The target is a DUF1918 domain-containing protein from Micrococcaceae.

Target sequence: MNTTELPPATRKGSAVRSTADLSCGDHIEAVYGGAVAHRGQVIRIAPGRELFWITDCPGGTRRLLDLTEFDITHL

Starting nanobody, numbered sequentially along the chain: EVQLVESGGGLVQTGDSLRLSCAASGSISSDSAMAWFRQAPGKQRELVARVTSRGRILYADFAKVRFTISRDTAKQTVYLQMSSLRPEDTAVYYCAVQSPYRDYWGQGTQVTVSS

This is the structural model for those sequences.
């Protein structure tokens, strides 16, 4: 196991610090100002950095999230 | 289908300013971002700046001081004001719309900064 994209043994609860920590299909929670703002499943990660889209739960709303605005963790 | 048209590139001297513009035709979803990327010869395309539909802006580190992204939502147009240009800013600058399903790219506009 050398360099690379091996995730932690469990990803639940782990912080997302960059879009490299995300994969499509991941379930995440976004916290803003100490309160949960969004939960959802990642559907696409933008090229460049720090942006990704989720399908928000429970309503299914598509949302664009910015890692620099939220504290993101895996669920 | 979204089409993007960039303008404002050209040949300038070190220290000059340029303003790039990019207009989108077609429907852009409310959860998209508009962005500028650049690609210098022999290098990978890199993000310069982006702005989301809510107005949240991200700059690459090299752009934070000298470049300003802005947009006119009514015209679906994004701008890049570039100041204090240097030879290392020489590149093709691409406008992009980043959406939940795909990216749309313009054809690019050349910016050449002579010393």
């Amino acid at each position: 196991m050398n360099t690379t994209e091996l995730p932690p043994a469990t990803r639940k609860g782990s912080a997302v610090r960059s879009t490299a920590d995300l994969s499509c299909g991941d379930h995440i929670e976004a916290v803003y100002g100490g309160a949960v703002a969004h939960r959802g499943q990642v559907i696409r990660i933008a090229p460049g950095r720090e942006l990704f889209w989720i399908t928000d739960c429970p309503g299914g709303t598509r949302r664009l999230l910015d890692l620099t605005e939220f504290d993101i963790t895996h669920l | 289908e979204v089409q993007l048209v960039e303008s404002g590139g050209g040949l300038v001297q070190t220290g000059d300013s340029l303003r790039l513009s990019c207009a989108a035709s077609g429907s852009i979803s409310s959860d998209s971002a508009m962005a500028w990327f650049r690609q210098a010869p022999g290098k990978q395309r890199e993000l310069v700046a982006r702005v989301t539909s809510r107005g949240r802006i991200l700059y690459a580190d090299f752009a934070k001081v000298r470049f300003t992204i802005s947009r006119d939502t009514a015209k679906q147009t994004v701008y890049l004001q570039m100041s204090s240009l240097r030879p290392e800013d020489t590149a093709v600058y691409y406008c992009a719309v980043q959406s939940p399903y795909r990216d749309y790219w313009g054809q690019g506009t050349q910016v050449t900064v002579s010393s």

All structures and binding outcomes here are computed predictions, and none has been measured.

## Trial 1: S99P and D103R

S99P and D103R are evaluated together for their effect on binding, and the prediction is unfavorable. In the starting CDR3, Ser99 makes a backbone hydrogen bond to target Arg44, while Asp103 forms a salt bridge with that arginine and rests against target Pro47. The variant cannot be placed reliably on the target. Proline restricts the backbone and arginine would face a like charge, so either mutation could be responsible.

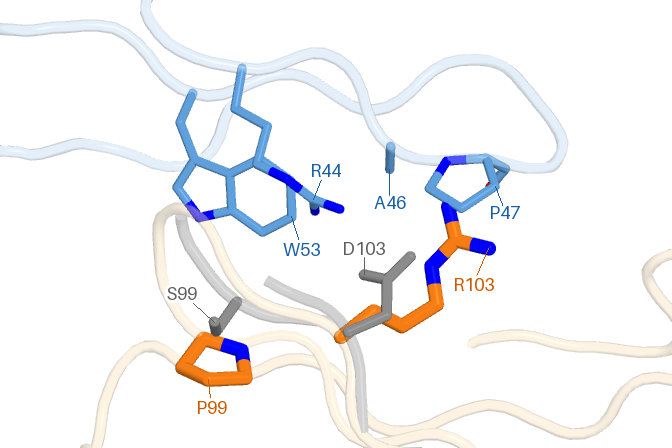
D103R and S99P overlaid on the earlier pose near target Arg44, Pro47 and Trp53, with old side chains gray, new ones orange and target residues blue. These views use one predicted model apiece and draw its polar contacts as dashes; the discussion ignores those that don't recur across predictions.

## Trial 2: T52F

When T52F is introduced into the working design, still the starting sequence, predicted binding declines. Thr52 in CDR2 sits against target Leu51 and Leu64. Those leucines might seem to invite a larger hydrophobic residue, but no dependable complex emerges with phenylalanine. The ring may simply be too big for the space.

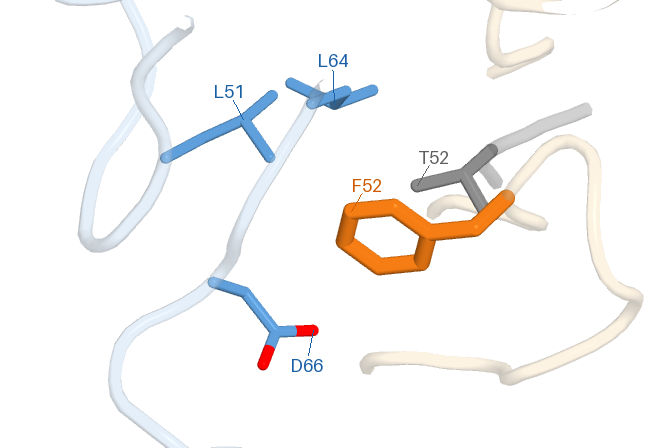
T52F beside target Leu51, Leu64 and Asp66.

## Trial 3: D103E

Judged against the working design, D103E gives weaker predicted binding. Glutamate keeps the charge that pairs the binder's Asp103 with target Arg44, yet the variant's binding mode is uncertain. Side-chain length probably matters too, since an extra methylene could misalign the salt bridge or crowd target Pro47.

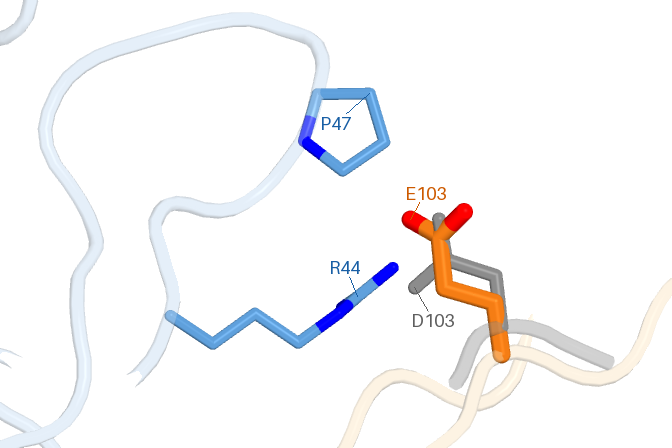
D103E overlaid on the earlier pose, with target Arg44 and Pro47.

## Trial 4: R50K and P100A

With R50K and P100A, predicted affinity falls below that of the working design. Arg50 in CDR2 hydrogen-bonds to the target backbone at Pro47 and Arg49 and touches target Leu51. Pro100 in CDR3 lies against target Trp53 and Arg62. Lysine has fewer hydrogen-bond donors and alanine lacks proline's rigid ring, but without a trustworthy structure or single mutants, neither can be singled out.

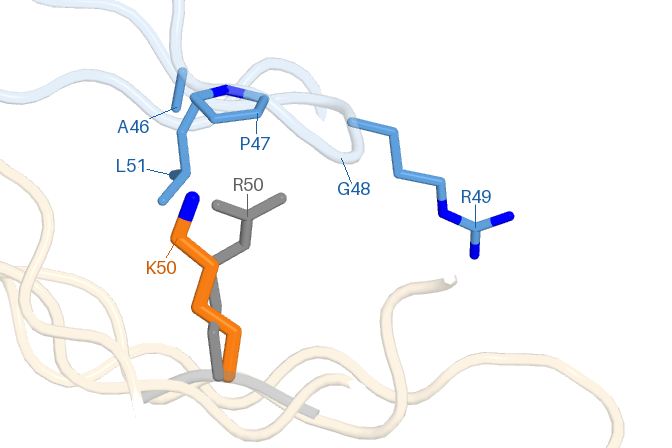
R50K overlaid on the earlier pose, near target Pro47, Arg49 and Leu51.

## Trial 5: Q98L

Q98L is assessed for its effect on binding, and the computed call is strongly favorable. Gln98 in CDR3 hydrogen-bonds to the backbone of target Pro47, whereas Leu98 leans on target Arg49, as framework Phe37 now does too. The binder's Arg50 trades its own bond to target Pro47 for a salt bridge with target Asp66, against which the binder's Arg56 stops packing.

A nonpolar side chain plausibly suits this target loop better than an amide that must shed water to bind, though the new salt bridge may also contribute. Q98L joins the working design.

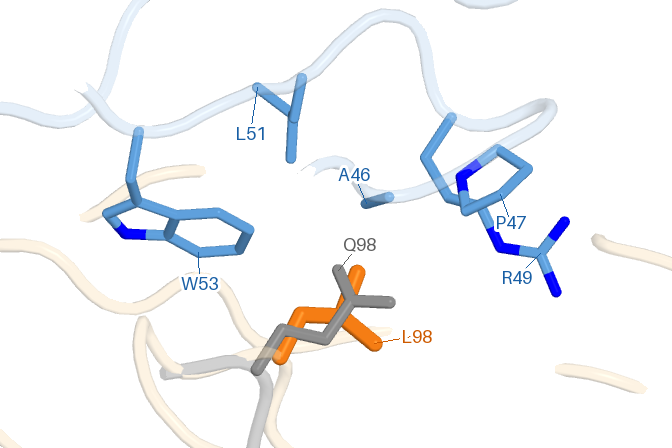
Q98L among target Ala46, Pro47, Arg49, Leu51 and Trp53.

## Trial 6: L58S and Y101F

When L58S and Y101F enter the working design, predicted binding improves greatly. Leu58 in CDR2 lies against target Arg49 and Glu50, and Ser58 replaces that packing with a hydrogen bond to Glu50. In CDR3, Phe101 stays against target Arg62 but lacks the tyrosine's hydrogen bond to it. Framework Phe37 shifts from target Arg49 to Pro47 and Gly48, and framework Leu47 also meets Gly48. The binder's Asp31 loses its packing against target Trp53 and Arg62.

A small hydroxyl seems a better neighbor for a carboxylate than leucine, but the two mutations' effects cannot be separated. Both are carried forward.

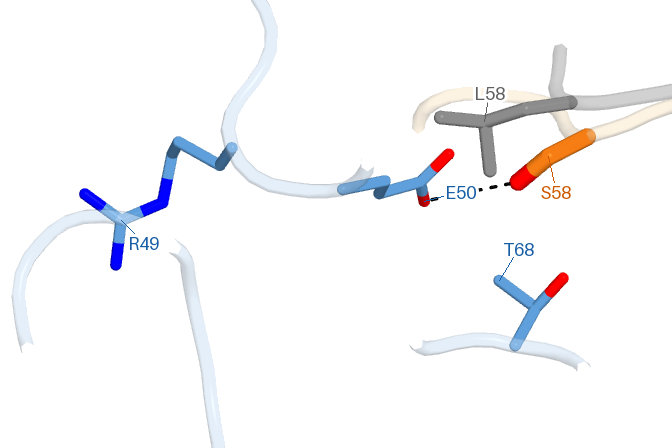
L58S beside target Arg49, Glu50 and Thr68.

## Trial 7: S32I and R50I

Compared with the working design, S32I with R50I confers much weaker predicted binding. By now the binder's Arg50 forms salt bridges with target Glu50 and Asp66 and hydrogen-bonds to target Thr68. Ile50 offers only packing, against target Arg49 and Leu51. Position 32 in CDR1 merely grazes the target either way, while neighboring Asp31 gives up its salt bridge with target Arg62 and contacts target Leu64. Removing a positive charge from an acidic patch is the likelier cause, although it is not tested alone.

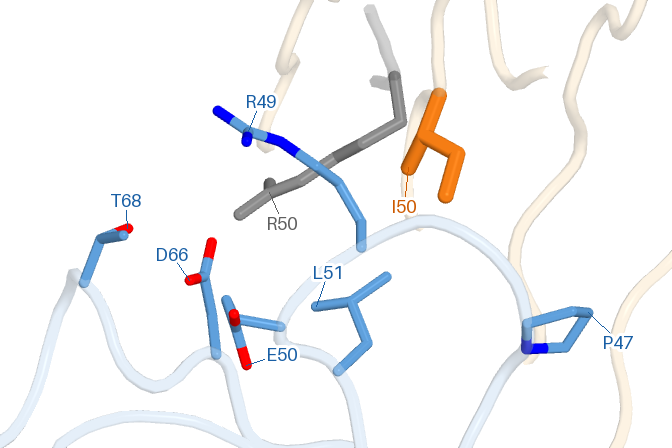
R50I with target Arg49, Glu50, Leu51, Asp66 and Thr68.

## Trial 8: S29K and S99L

For S29K plus S99L, expected affinity is lower than the working design's. Ser29 in CDR1 only brushes target Arg62, and Lys29 finds no lasting partner. Leu99 keeps the backbone hydrogen bond to target Arg44, and the binder's Pro100 and Arg102 add their own, but its Leu98 loses touch with target Ala46. These mixed changes do not clearly explain the decline.

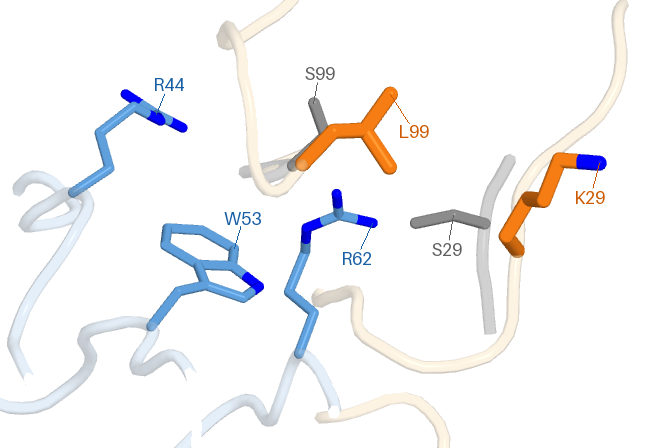
S99L and S29K with target Arg44, Trp53 and Arg62.

## Trial 9: S32D

S32D is evaluated for binding, and the prediction is unfavorable. Serine and aspartate at this CDR1 position both make only glancing contact with target Leu64, so the contacts leave the result unexplained.

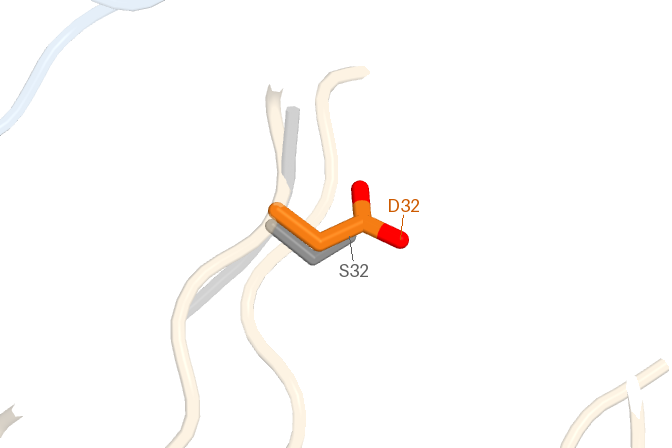
S32D, with no target residue close enough to be drawn.

## Trial 10: D31M

Once D31M is placed in the working design, modelled binding weakens. Met31 in CDR1 keeps the backbone hydrogen bond to target Trp53, but the salt bridge with target Arg62 becomes simple packing. The binder's Pro100 and Phe101 also lose contact with Arg62, which suggests that the aspartate holds this arginine where CDR3 can reach it.

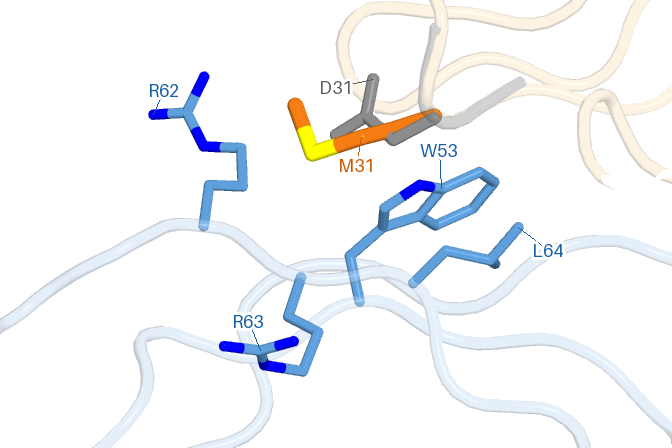
D31M near target Trp53, Arg62, Arg63 and Leu64.

## Trial 11: S99G

Set against the working design, S99G sharply reduces predicted binding. The backbone hydrogen bond to target Arg44 survives, and the losses lie elsewhere: the binder's Phe37 leaves target Gly48, and its Arg50 no longer bonds to target Thr68. Glycine may loosen CDR3 and alter how the nanobody sits, though the local contacts do not account for so large a drop.

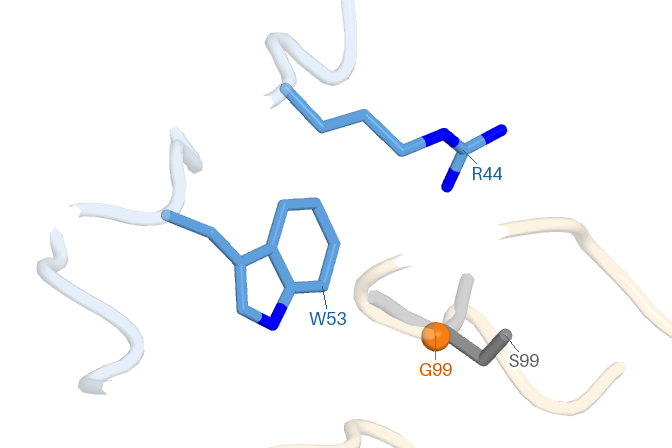
S99G beside target Arg44 and Trp53.

## Trial 12: R54L

With R54L, predicted affinity stays about level with the working design. Arg54 in CDR2 forms a salt bridge with target Glu69, while Leu54 has no persistent contact. That bridge appears to contribute little, as is common when water competes for both charges. The working design keeps Arg54.

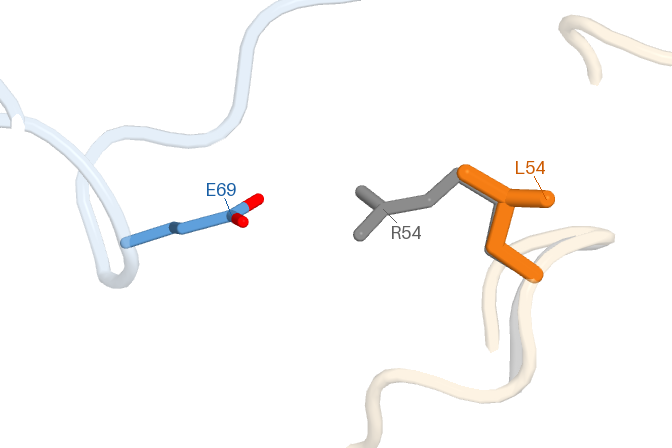
R54L near target Glu69.

## Trial 13: S58E and R102Q

S58E and R102Q are assessed together for binding, and the computed verdict is unfavorable. Where the binder's Ser58 hydrogen-bonds to target Glu50, Glu58 presses against target Glu50 and Thr68, bringing negative charges together. The binder's Arg56 gains a salt bridge with target Glu69, but its Phe37 and Arg50 lose target Gly48 and Thr68, respectively. Position 102 in CDR3 hardly reaches target Arg44 in either form, so position 58 is the more natural suspect.

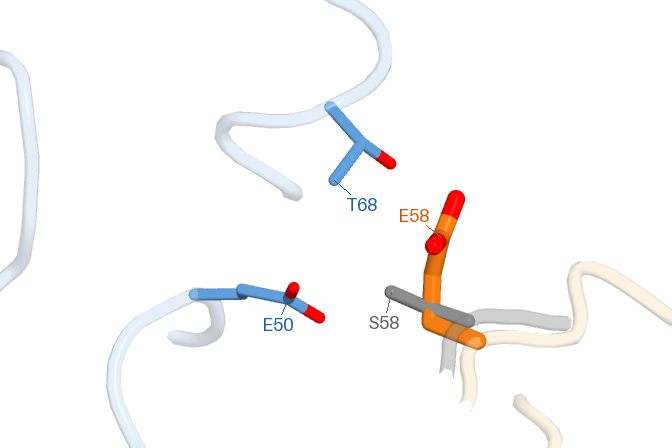
S58E beside target Glu50 and Thr68.

## Trial 14: S99W and D103W

When S99W and D103W are added to the working design, predicted binding drops steeply. Trp99 loses the backbone hydrogen bond to target Arg44, and Trp103 lies against target Arg44 and Pro47 with no salt bridge. Other CDR3 residues pick up contacts with target Ile43, Arg44 and Trp53, but framework Phe37 and Leu47 leave target Gly48, and the binder's Arg50 loses target Thr68. The added bulk apparently cannot make up for the polar pairing and fit it displaces.

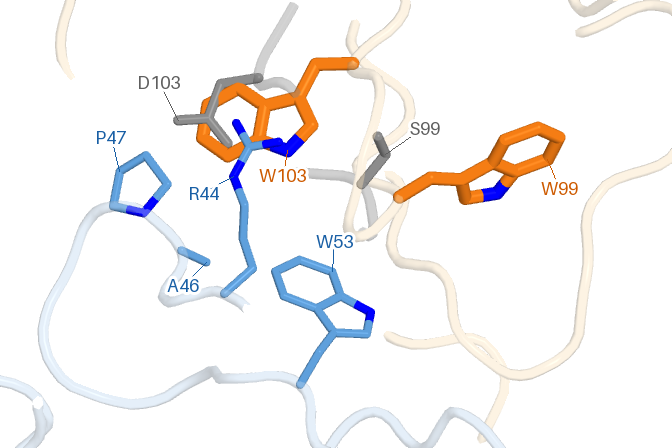
D103W and S99W with target Arg44, Ala46, Pro47 and Trp53.

## Trial 15: S58G and S99G

Relative to the working design, S58G with S99G lowers predicted binding. The binder's Gly58 lacks the hydroxyl that bonds to target Glu50, while Gly99 retains the backbone bond to target Arg44. The bond from the binder's Arg50 to target Thr68 is lost again. The decline is milder than with S99G alone, for reasons the contacts do not settle.

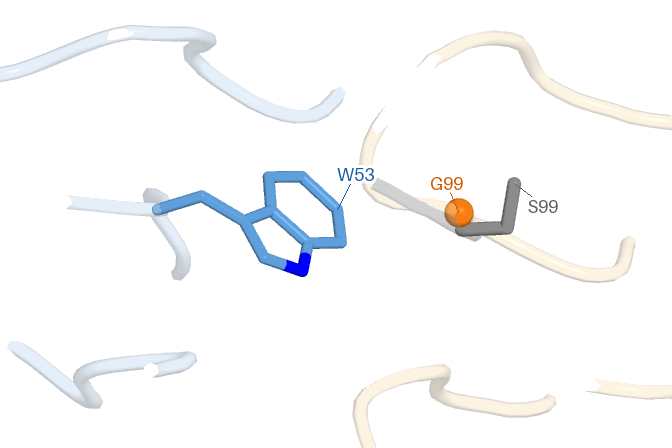
S99G near target Trp53.

## Trial 16: S58Y and R102Y

For S58Y plus R102Y, expected affinity is far below the working design's. The binder's Tyr58 rests on target Glu50 without serine's hydrogen bond, and Tyr102 only skims target Arg44. The binder's Arg50 loses both its salt bridge with target Glu50 and its bond to target Thr68, and its Leu98 leaves target Ala46. New contacts with target Trp53 and Glu69 do not compensate. A ring at position 58 may crowd the network around Arg50, though R102Y could share the blame.

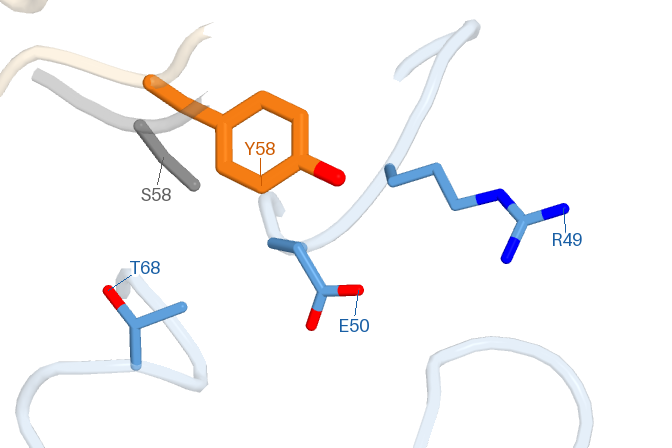
S58Y beside target Arg49, Glu50 and Thr68.

## The final design and what the target wants

The best design carries Q98L, L58S and Y101F. It is predicted to bind far better than the starting nanobody, and its interface is modelled with confidence.

Final sequence: EVQLVESGGGLVQTGDSLRLSCAASGSISSDSAMAWFRQAPGKQRELVARVTSRGRISYADFAKVRFTISRDTAKQTVYLQMSSLRPEDTAVYYCAVLSPFRDYWGQGTQVTVSS

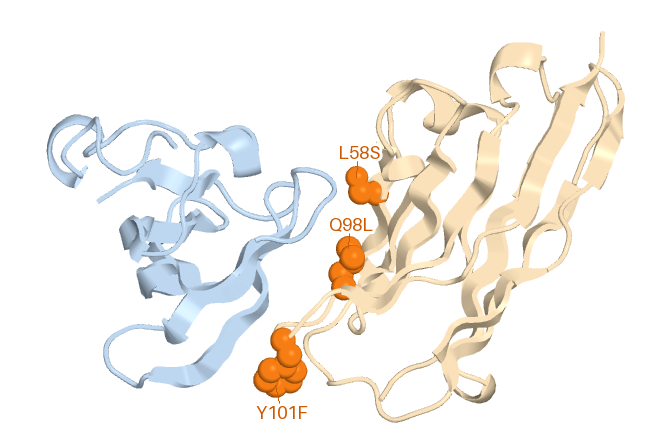
The whole final complex, with the target pale blue, the binder pale orange and the side chains changed by L58S, Q98L and Y101F as orange spheres.

The predictions favor a nonpolar surface around the target's Ala46, Pro47 and Gly48, supplied by the binder's Leu98 and framework Phe37, Leu47 and Trp105. Facing the target's Glu50, Asp66 and Thr68, they favor arginines at binder positions 50 and 56, with a small hydrogen-bonding residue at 58. A compact Thr52 suits the target's Leu51 and Leu64.

The target's arginines are best met by aspartates, with binder Asp31 pairing with Arg62 and binder Asp103 with Arg44. In CDR3, Pro100 and Phe101 cover target Arg62, although Phe101 is tested only alongside Ser58. Serine remains preferred at 99, even though it bonds through its backbone.

The predictions disfavor neutralizing Asp31, lengthening Asp103, or placing aspartate at 32, phenylalanine at 52 or glycine at 99. Paired mutations also argue, less directly, against replacing Arg50 or putting acidic or bulky residues at 58. Salt bridges need judging individually, since the one from the binder's Arg54 can go with little change in predicted binding.